# Mutating a minibinder against a cyanobacterial nucleotidyltransferase domain

The target was a nucleotidyltransferase domain-containing protein from Cyanophyceae. The site considered here was built from helices, strands and loops, and it mixed aromatic and aliphatic side chains with polar and acidic ones.

Target sequence: MVHNPDLFRAEILQAIPNLKLLILFGSRAKGTAREHSDWDLAILSADGSELTSDPWGELGLYEKLGHILQVSSDQIDLVNLNHCSPLLKYAVALQGKVLYEAEPNLFIDFQRQAWHIYLDTAKLRAYEQEYIRRGLENLKQ

Starting sequence of the 67-residue minibinder: DILQQIAIYADDAIAFDDPELAELALSMLQRLEDNPPAIAALGPYGQEMLRRYIRRLQRYLESRRRQ

Each candidate carried one mutation and was compared with the best design so far, called the incumbent. All structures and outcomes came from computed predictions of the interface, not from measurements.

## 1. Arginine 56 to asparagine

The model output for arginine 56 to asparagine, in the binder's fourth helix, was impaired binding. Neither the starting design nor this candidate could be placed reliably on the target, so no contacts explained the difference. The starting design remained the incumbent.

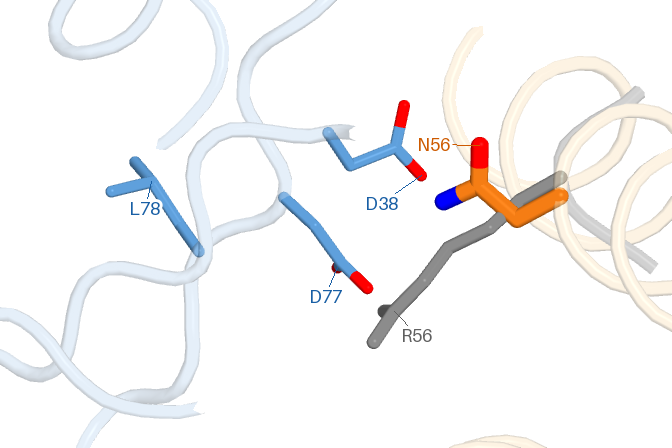
Binder arginine 56 (gray) to asparagine (orange), with target Asp38, Asp77 and Leu78 in blue. Only one of the repeated predictions is pictured each time, with dashes for its possible hydrogen bonds; the text counts only contacts that most of the models share.

## 2. Arginine 56 to lysine

Changing arginine 56 to lysine was predicted to stabilize binding. The previously uncertain complex now had a defined arrangement, with binder Lys56 against Asp77 on a target strand. A positive side chain suits an acidic neighbor, but arginine is also positive, so the advantage may have come from lysine's smaller tip. Lys56 was carried forward.

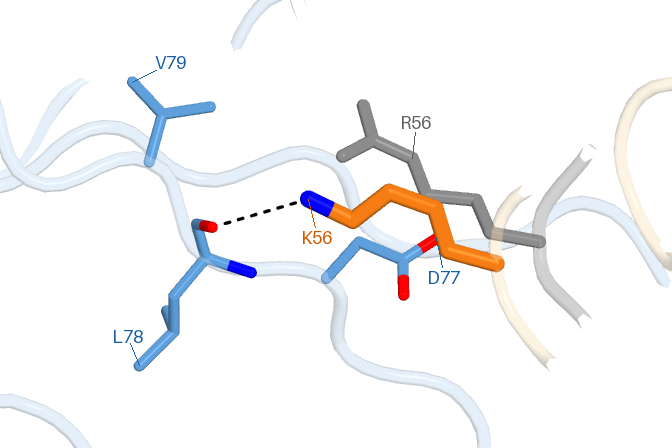
Binder arginine 56 to lysine, with target Asp77, Leu78 and Val79.

## 3. Alanine 7 to proline

Carrying alanine 7 to proline, the design was expected to bind more weakly than the incumbent. Ala7, in the binder's first helix, had only grazed target Trp56, yet with proline the placement of the whole binder became uncertain. Proline lacks the backbone amide hydrogen that a helix uses, so it probably distorted this segment. Alanine stayed.

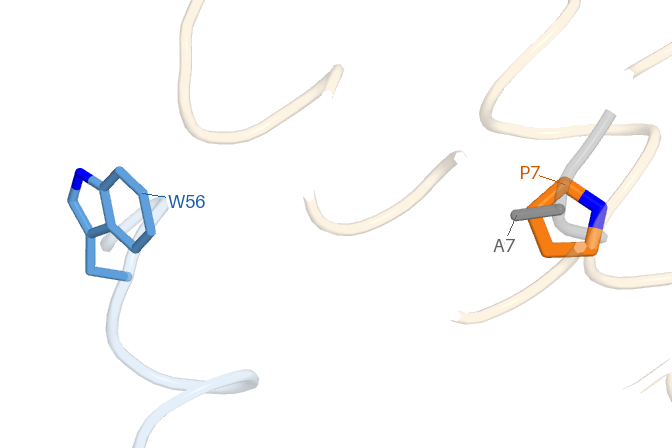
Binder alanine 7 to proline, beside target Trp56.

## 4. Tyrosine 9 to arginine

For tyrosine 9 to arginine, also in the first helix, the model indicated essentially unaltered binding. The tyrosine had rested on target Ile132, Gly135, Leu136 and Leu139, of which arginine kept Ile132 and Leu136. Elsewhere, binder Gln5 left target Leu139, binder Asp12 left target Ile132, and binder Phe16 moved from target Glu128 to Leu88 and Ala91. The more hydrophobic setting for that ring may have offset the losses. The incumbent was retained.

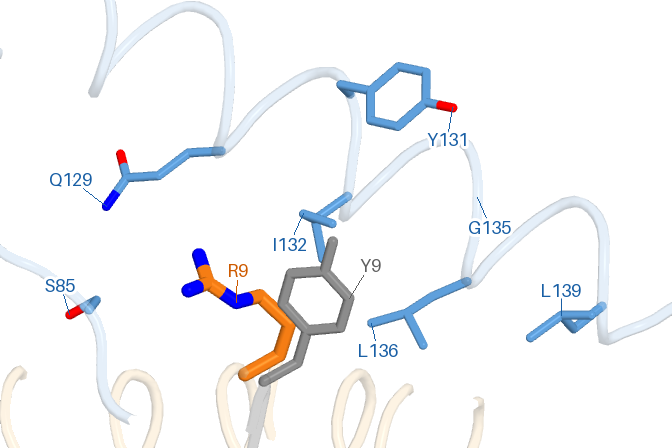
Binder tyrosine 9 to arginine, with target residues including Ile132, Gly135, Leu136 and Leu139.

## 5. Tyrosine 9 to phenylalanine

The computed verdict on tyrosine 9 to phenylalanine was that it destabilized binding. Where tyrosine had lain along the target between Ile132 and Leu139, phenylalanine gave no dependable arrangement. Since arginine had been tolerated and loss of the hydroxyl was not, a polar tip may have mattered more here than a ring. The binder kept Tyr9.

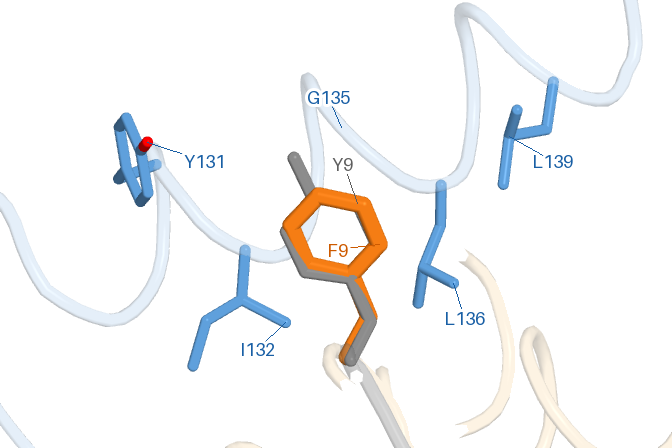
Binder tyrosine 9 to phenylalanine, with target Tyr131, Ile132, Gly135, Leu136 and Leu139.

## 6. Aspartate 11 to valine

With aspartate 11 to valine, the design was predicted to be a far weaker binder than the incumbent. The first-helix aspartate had touched target Leu88, and after the mutation the binder could not be positioned with confidence. Valine might seem the natural partner for leucine, but its branched side chain is poorly suited to helices, and a charge was also removed. The lost contact alone did not explain so large a decline, and the mutation was discarded.

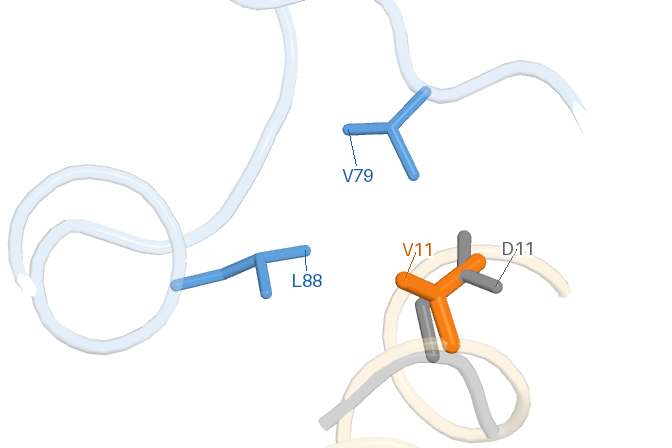
Binder aspartate 11 to valine, with target Val79 and Leu88.

## 7. Glutamine 4 to arginine

Modelling glutamine 4 to arginine gave improved binding. Near the start of the first helix, glutamine had lain against target Pro55 and Trp56. Arginine stayed on Trp56, hydrogen-bonded to the backbone of Pro55 and formed a salt bridge with target Glu58. Its long stem and charged tip apparently let it keep the packing while adding polar interactions. This candidate became the incumbent.

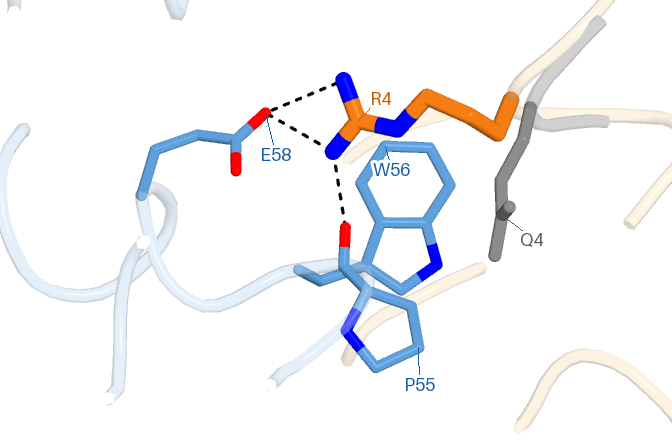
Binder glutamine 4 to arginine, with target Pro55, Trp56 and Glu58.

## 8. Alanine 15 to tyrosine

The change of alanine 15 to tyrosine was computed to be stabilizing for binding. Alanine had scarcely reached target Leu88 from the first helix, whereas tyrosine fitted against target Phe25, Asp40, Val79 and Leu88 and hydrogen-bonded to Asp40. The ring probably filled a hydrophobic space while the hydroxyl met its acidic edge.

Binder Phe16 also shifted from target Glu128 to Leu88 and Ala91, and binder Tyr45 reached target Asp54. Binder Tyr9 and Asp12 lost touch with target Leu136 and Ile132, respectively. Tyr15 was carried forward.

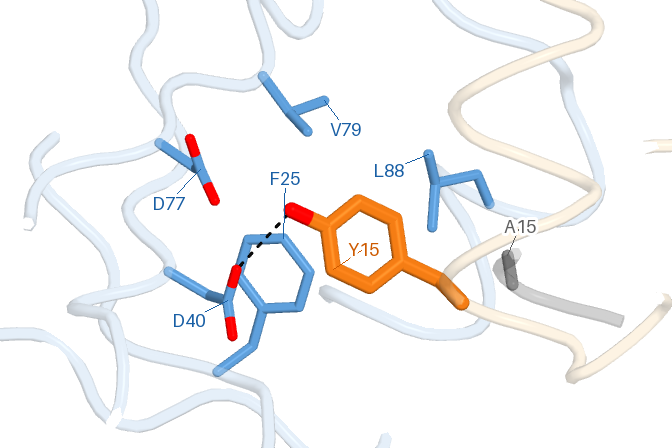
Binder alanine 15 to tyrosine, with target Phe25, Asp40, Asp77, Val79 and Leu88.

## 9. Isoleucine 8 to glutamate

Carrying isoleucine 8 to glutamate, the design was modelled as a weaker binder than the incumbent. The first-helix isoleucine had covered His83 and Ser85 in a target loop, while glutamate touched only Cys84. New contacts arose from binder Tyr9, Asp18 and Leu21 to target Leu136, Gln129 and Arg133, respectively, but did not compensate. Shielding a charge from water against this loop may have been costly. Isoleucine was kept.

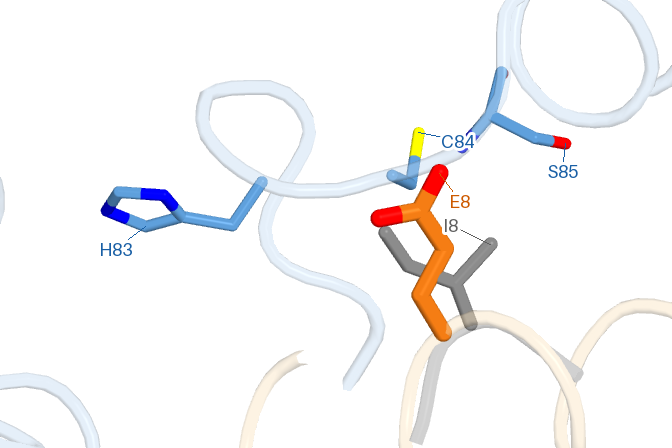
Binder isoleucine 8 to glutamate, with target His83, Cys84 and Ser85.

## 10. Leucine 21 to asparagine

The model output for leucine 21 to asparagine, in the second helix, was improved binding. Leucine had leaned on target Ile132, whereas asparagine had no persistent partner on the target. A polar residue may have suited an exposed position, but the contacts did not explain the gain. Asn21 joined the incumbent.

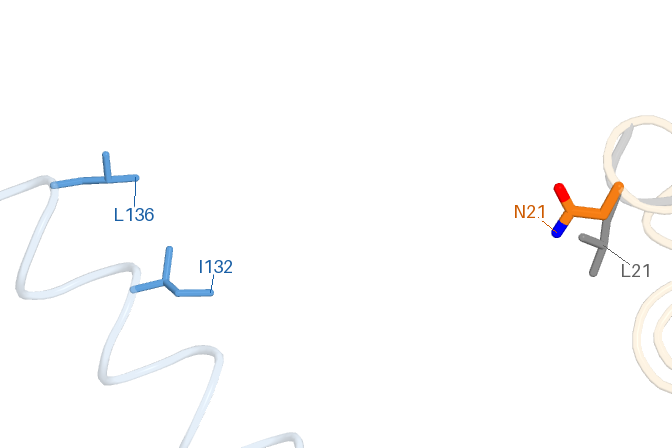
Binder leucine 21 to asparagine, with target Ile132 and Leu136.

## 11. Aspartate 34 to alanine

Changing aspartate 34 to alanine was predicted to be about neutral for binding. Neither residue at this second-helix position engaged the target consistently, which probably accounted for the similar outcome. The mutation was not adopted.

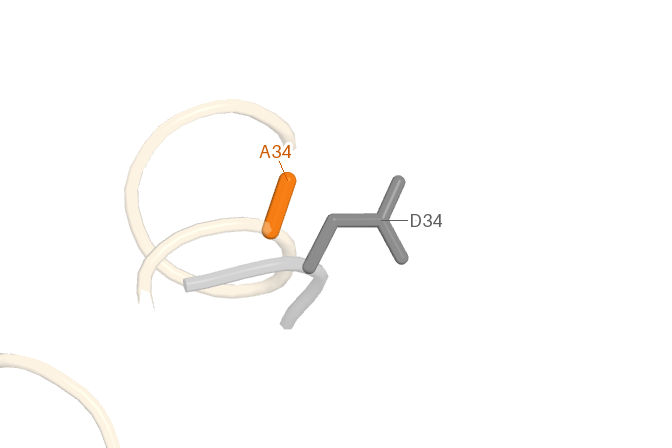
Binder aspartate 34 to alanine, with no target residue near enough to be drawn.

## 12. Tyrosine 45 to asparagine

With tyrosine 45 to asparagine, the design was expected to bind more strongly than the incumbent. The fourth-helix tyrosine had contacted target Asp54, Pro55 and Leu59, and asparagine retained only Leu59. Binder Met49 gained packing against target Tyr62, while binder Arg55 lost its salt bridge to target Asp74. The smaller side chain may have let the helix settle differently against the target. Asn45 was carried forward.

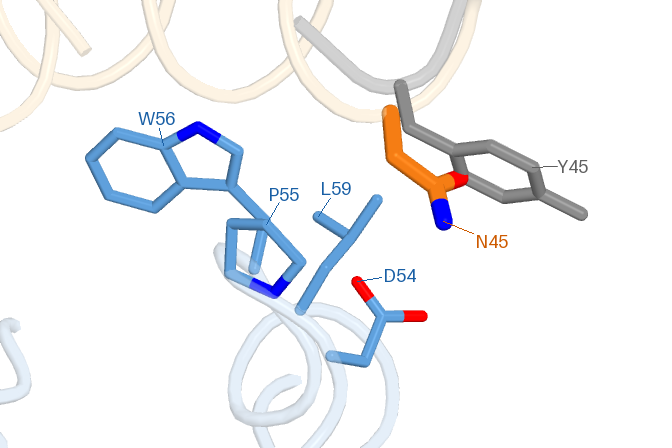
Binder tyrosine 45 to asparagine, with target Asp54, Pro55, Trp56 and Leu59.

## 13. Tyrosine 15 to threonine

For tyrosine 15 to threonine, the model indicated impaired binding. Threonine still touched target Leu88 but gave up Phe25, Val79 and Asp40, including the hydrogen bond. Although it also bears a hydroxyl, it was presumably too short to span the space. The binder kept Tyr15.

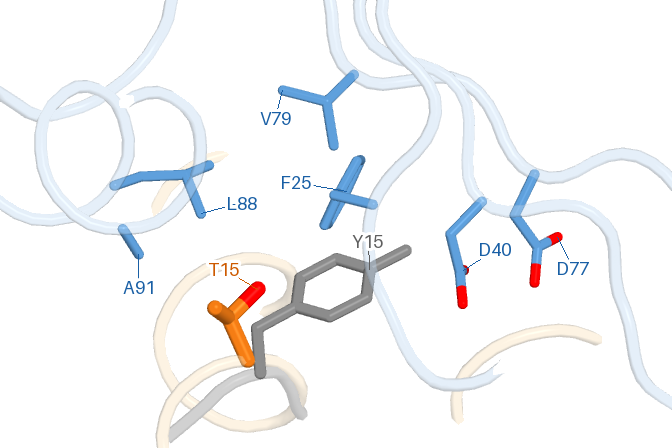
Binder tyrosine 15 to threonine, with target residues including Phe25, Asp40, Val79 and Leu88.

## 14. Tyrosine 15 to phenylalanine

The change of tyrosine 15 to phenylalanine was computed to destabilize binding. The ring stayed against target Phe25 and Leu88 and reached Ala91, but lost Val79 and Asp40 along with the hydrogen bond. Taken with the threonine candidate, this suggested that the position needed both the ring and the hydroxyl at its far end. Tyrosine again stayed.

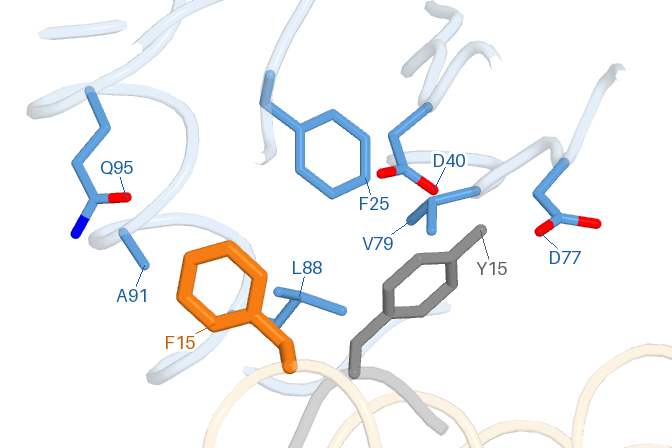
Binder tyrosine 15 to phenylalanine, with target residues including Phe25, Asp40, Leu88 and Ala91.

## 15. Arginine 52 to histidine

Carrying arginine 52 to histidine, the design was predicted to bind more weakly than the incumbent. Both fourth-helix side chains lay against target Tyr62, and histidine even added a hydrogen bond to it, so the contacts did not explain the decline. Histidine is shorter and mostly uncharged, and losing a positive charge near an acidic surface may have outweighed the new bond. Arginine was retained.

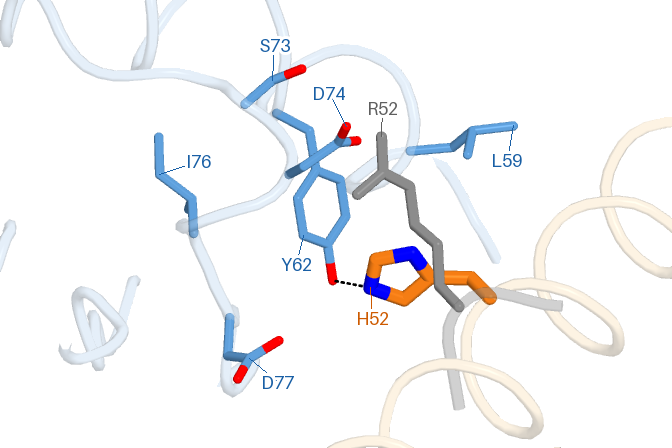
Binder arginine 52 to histidine, with target residues including Tyr62, Asp74 and Asp77.

## 16. Isoleucine 8 to tryptophan

Modelling isoleucine 8 to tryptophan gave impaired binding. In this incumbent, isoleucine rested on target His83, Cys84 and Ser85. Tryptophan kept those contacts and hydrogen-bonded to target Tyr131. Binder Ile2 and Gln5 also reached target Leu139, and binder Tyr9 reached target Tyr131. The added contacts did not account for the outcome, though the bulky ring may have strained the fit. The mutation was discarded.

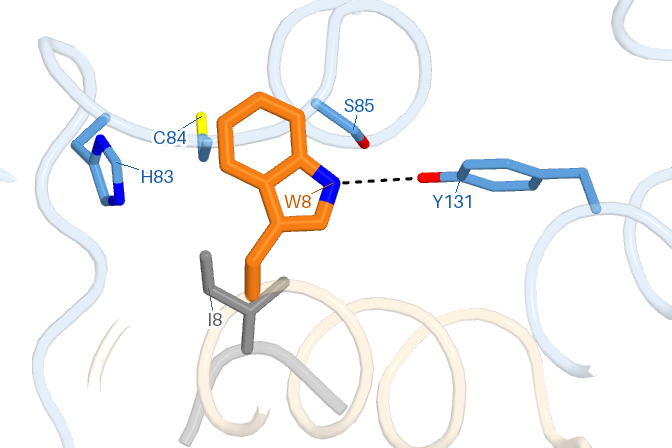
Binder isoleucine 8 to tryptophan, with target His83, Cys84, Ser85 and Tyr131.

## The resulting design and the target's preferences

The best design was candidate 12, which combined the new residues Arg4, Tyr15, Asn21, Asn45 and Lys56. Its predicted binding was far better than that of the starting design, and its interface was modelled with confidence.

Final sequence: DILRQIAIYADDAIYFDDPENAELALSMLQRLEDNPPAIAALGPNGQEMLRRYIRKLQRYLESRRRQ

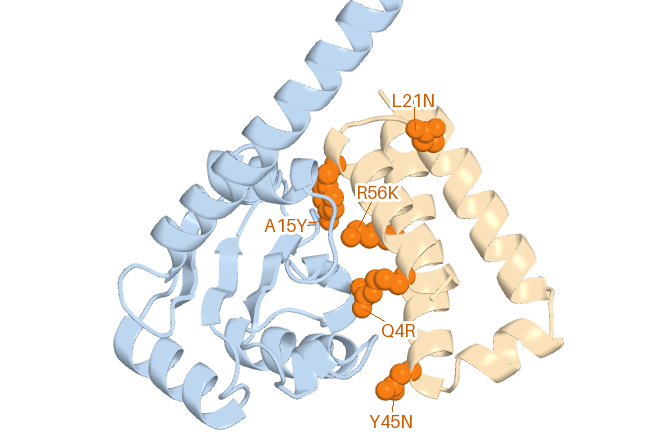
The final complex, with the target in pale blue, the binder in pale orange and the side chains that differ from the start as orange spheres.

The predictions favored an interface carried by the binder's first and fourth helices. On the first, they favored a long cation at position 4, reaching target Glu58 and the Pro55 backbone, and a medium-sized hydrophobic residue at position 8, against target His83 to Ser85. Position 15 did best with tyrosine, which paired hydrophobic packing with a hydrogen bond to target Asp40. Although never varied, binder Leu3 covered target Trp56, binder Asp12 hydrogen-bonded to target Ser85, and binder Phe16 lay on target Leu87, Leu88 and Ala91.

On the fourth helix, the predictions favored the smaller asparagine over tyrosine at position 45, arginine over histidine at 52, and lysine at 56 beside target Asp77. Among the unvaried residues there, binder Glu48 touched target Leu59, binder Met49 fitted against target Trp56, Leu59 and Tyr62, and binder Arg59 formed salt bridges with target Asp38 and Asp77.

The predictions disfavored proline at binder position 7, glutamate or tryptophan at 8, phenylalanine at 9, loss of the ring or hydroxyl at 15, asparagine at 56 and especially valine at 11. Overall, they favored well-fitted hydrophobic side chains, with cations and hydrogen-bond donors facing the target's acidic residues, over simply adding contacts.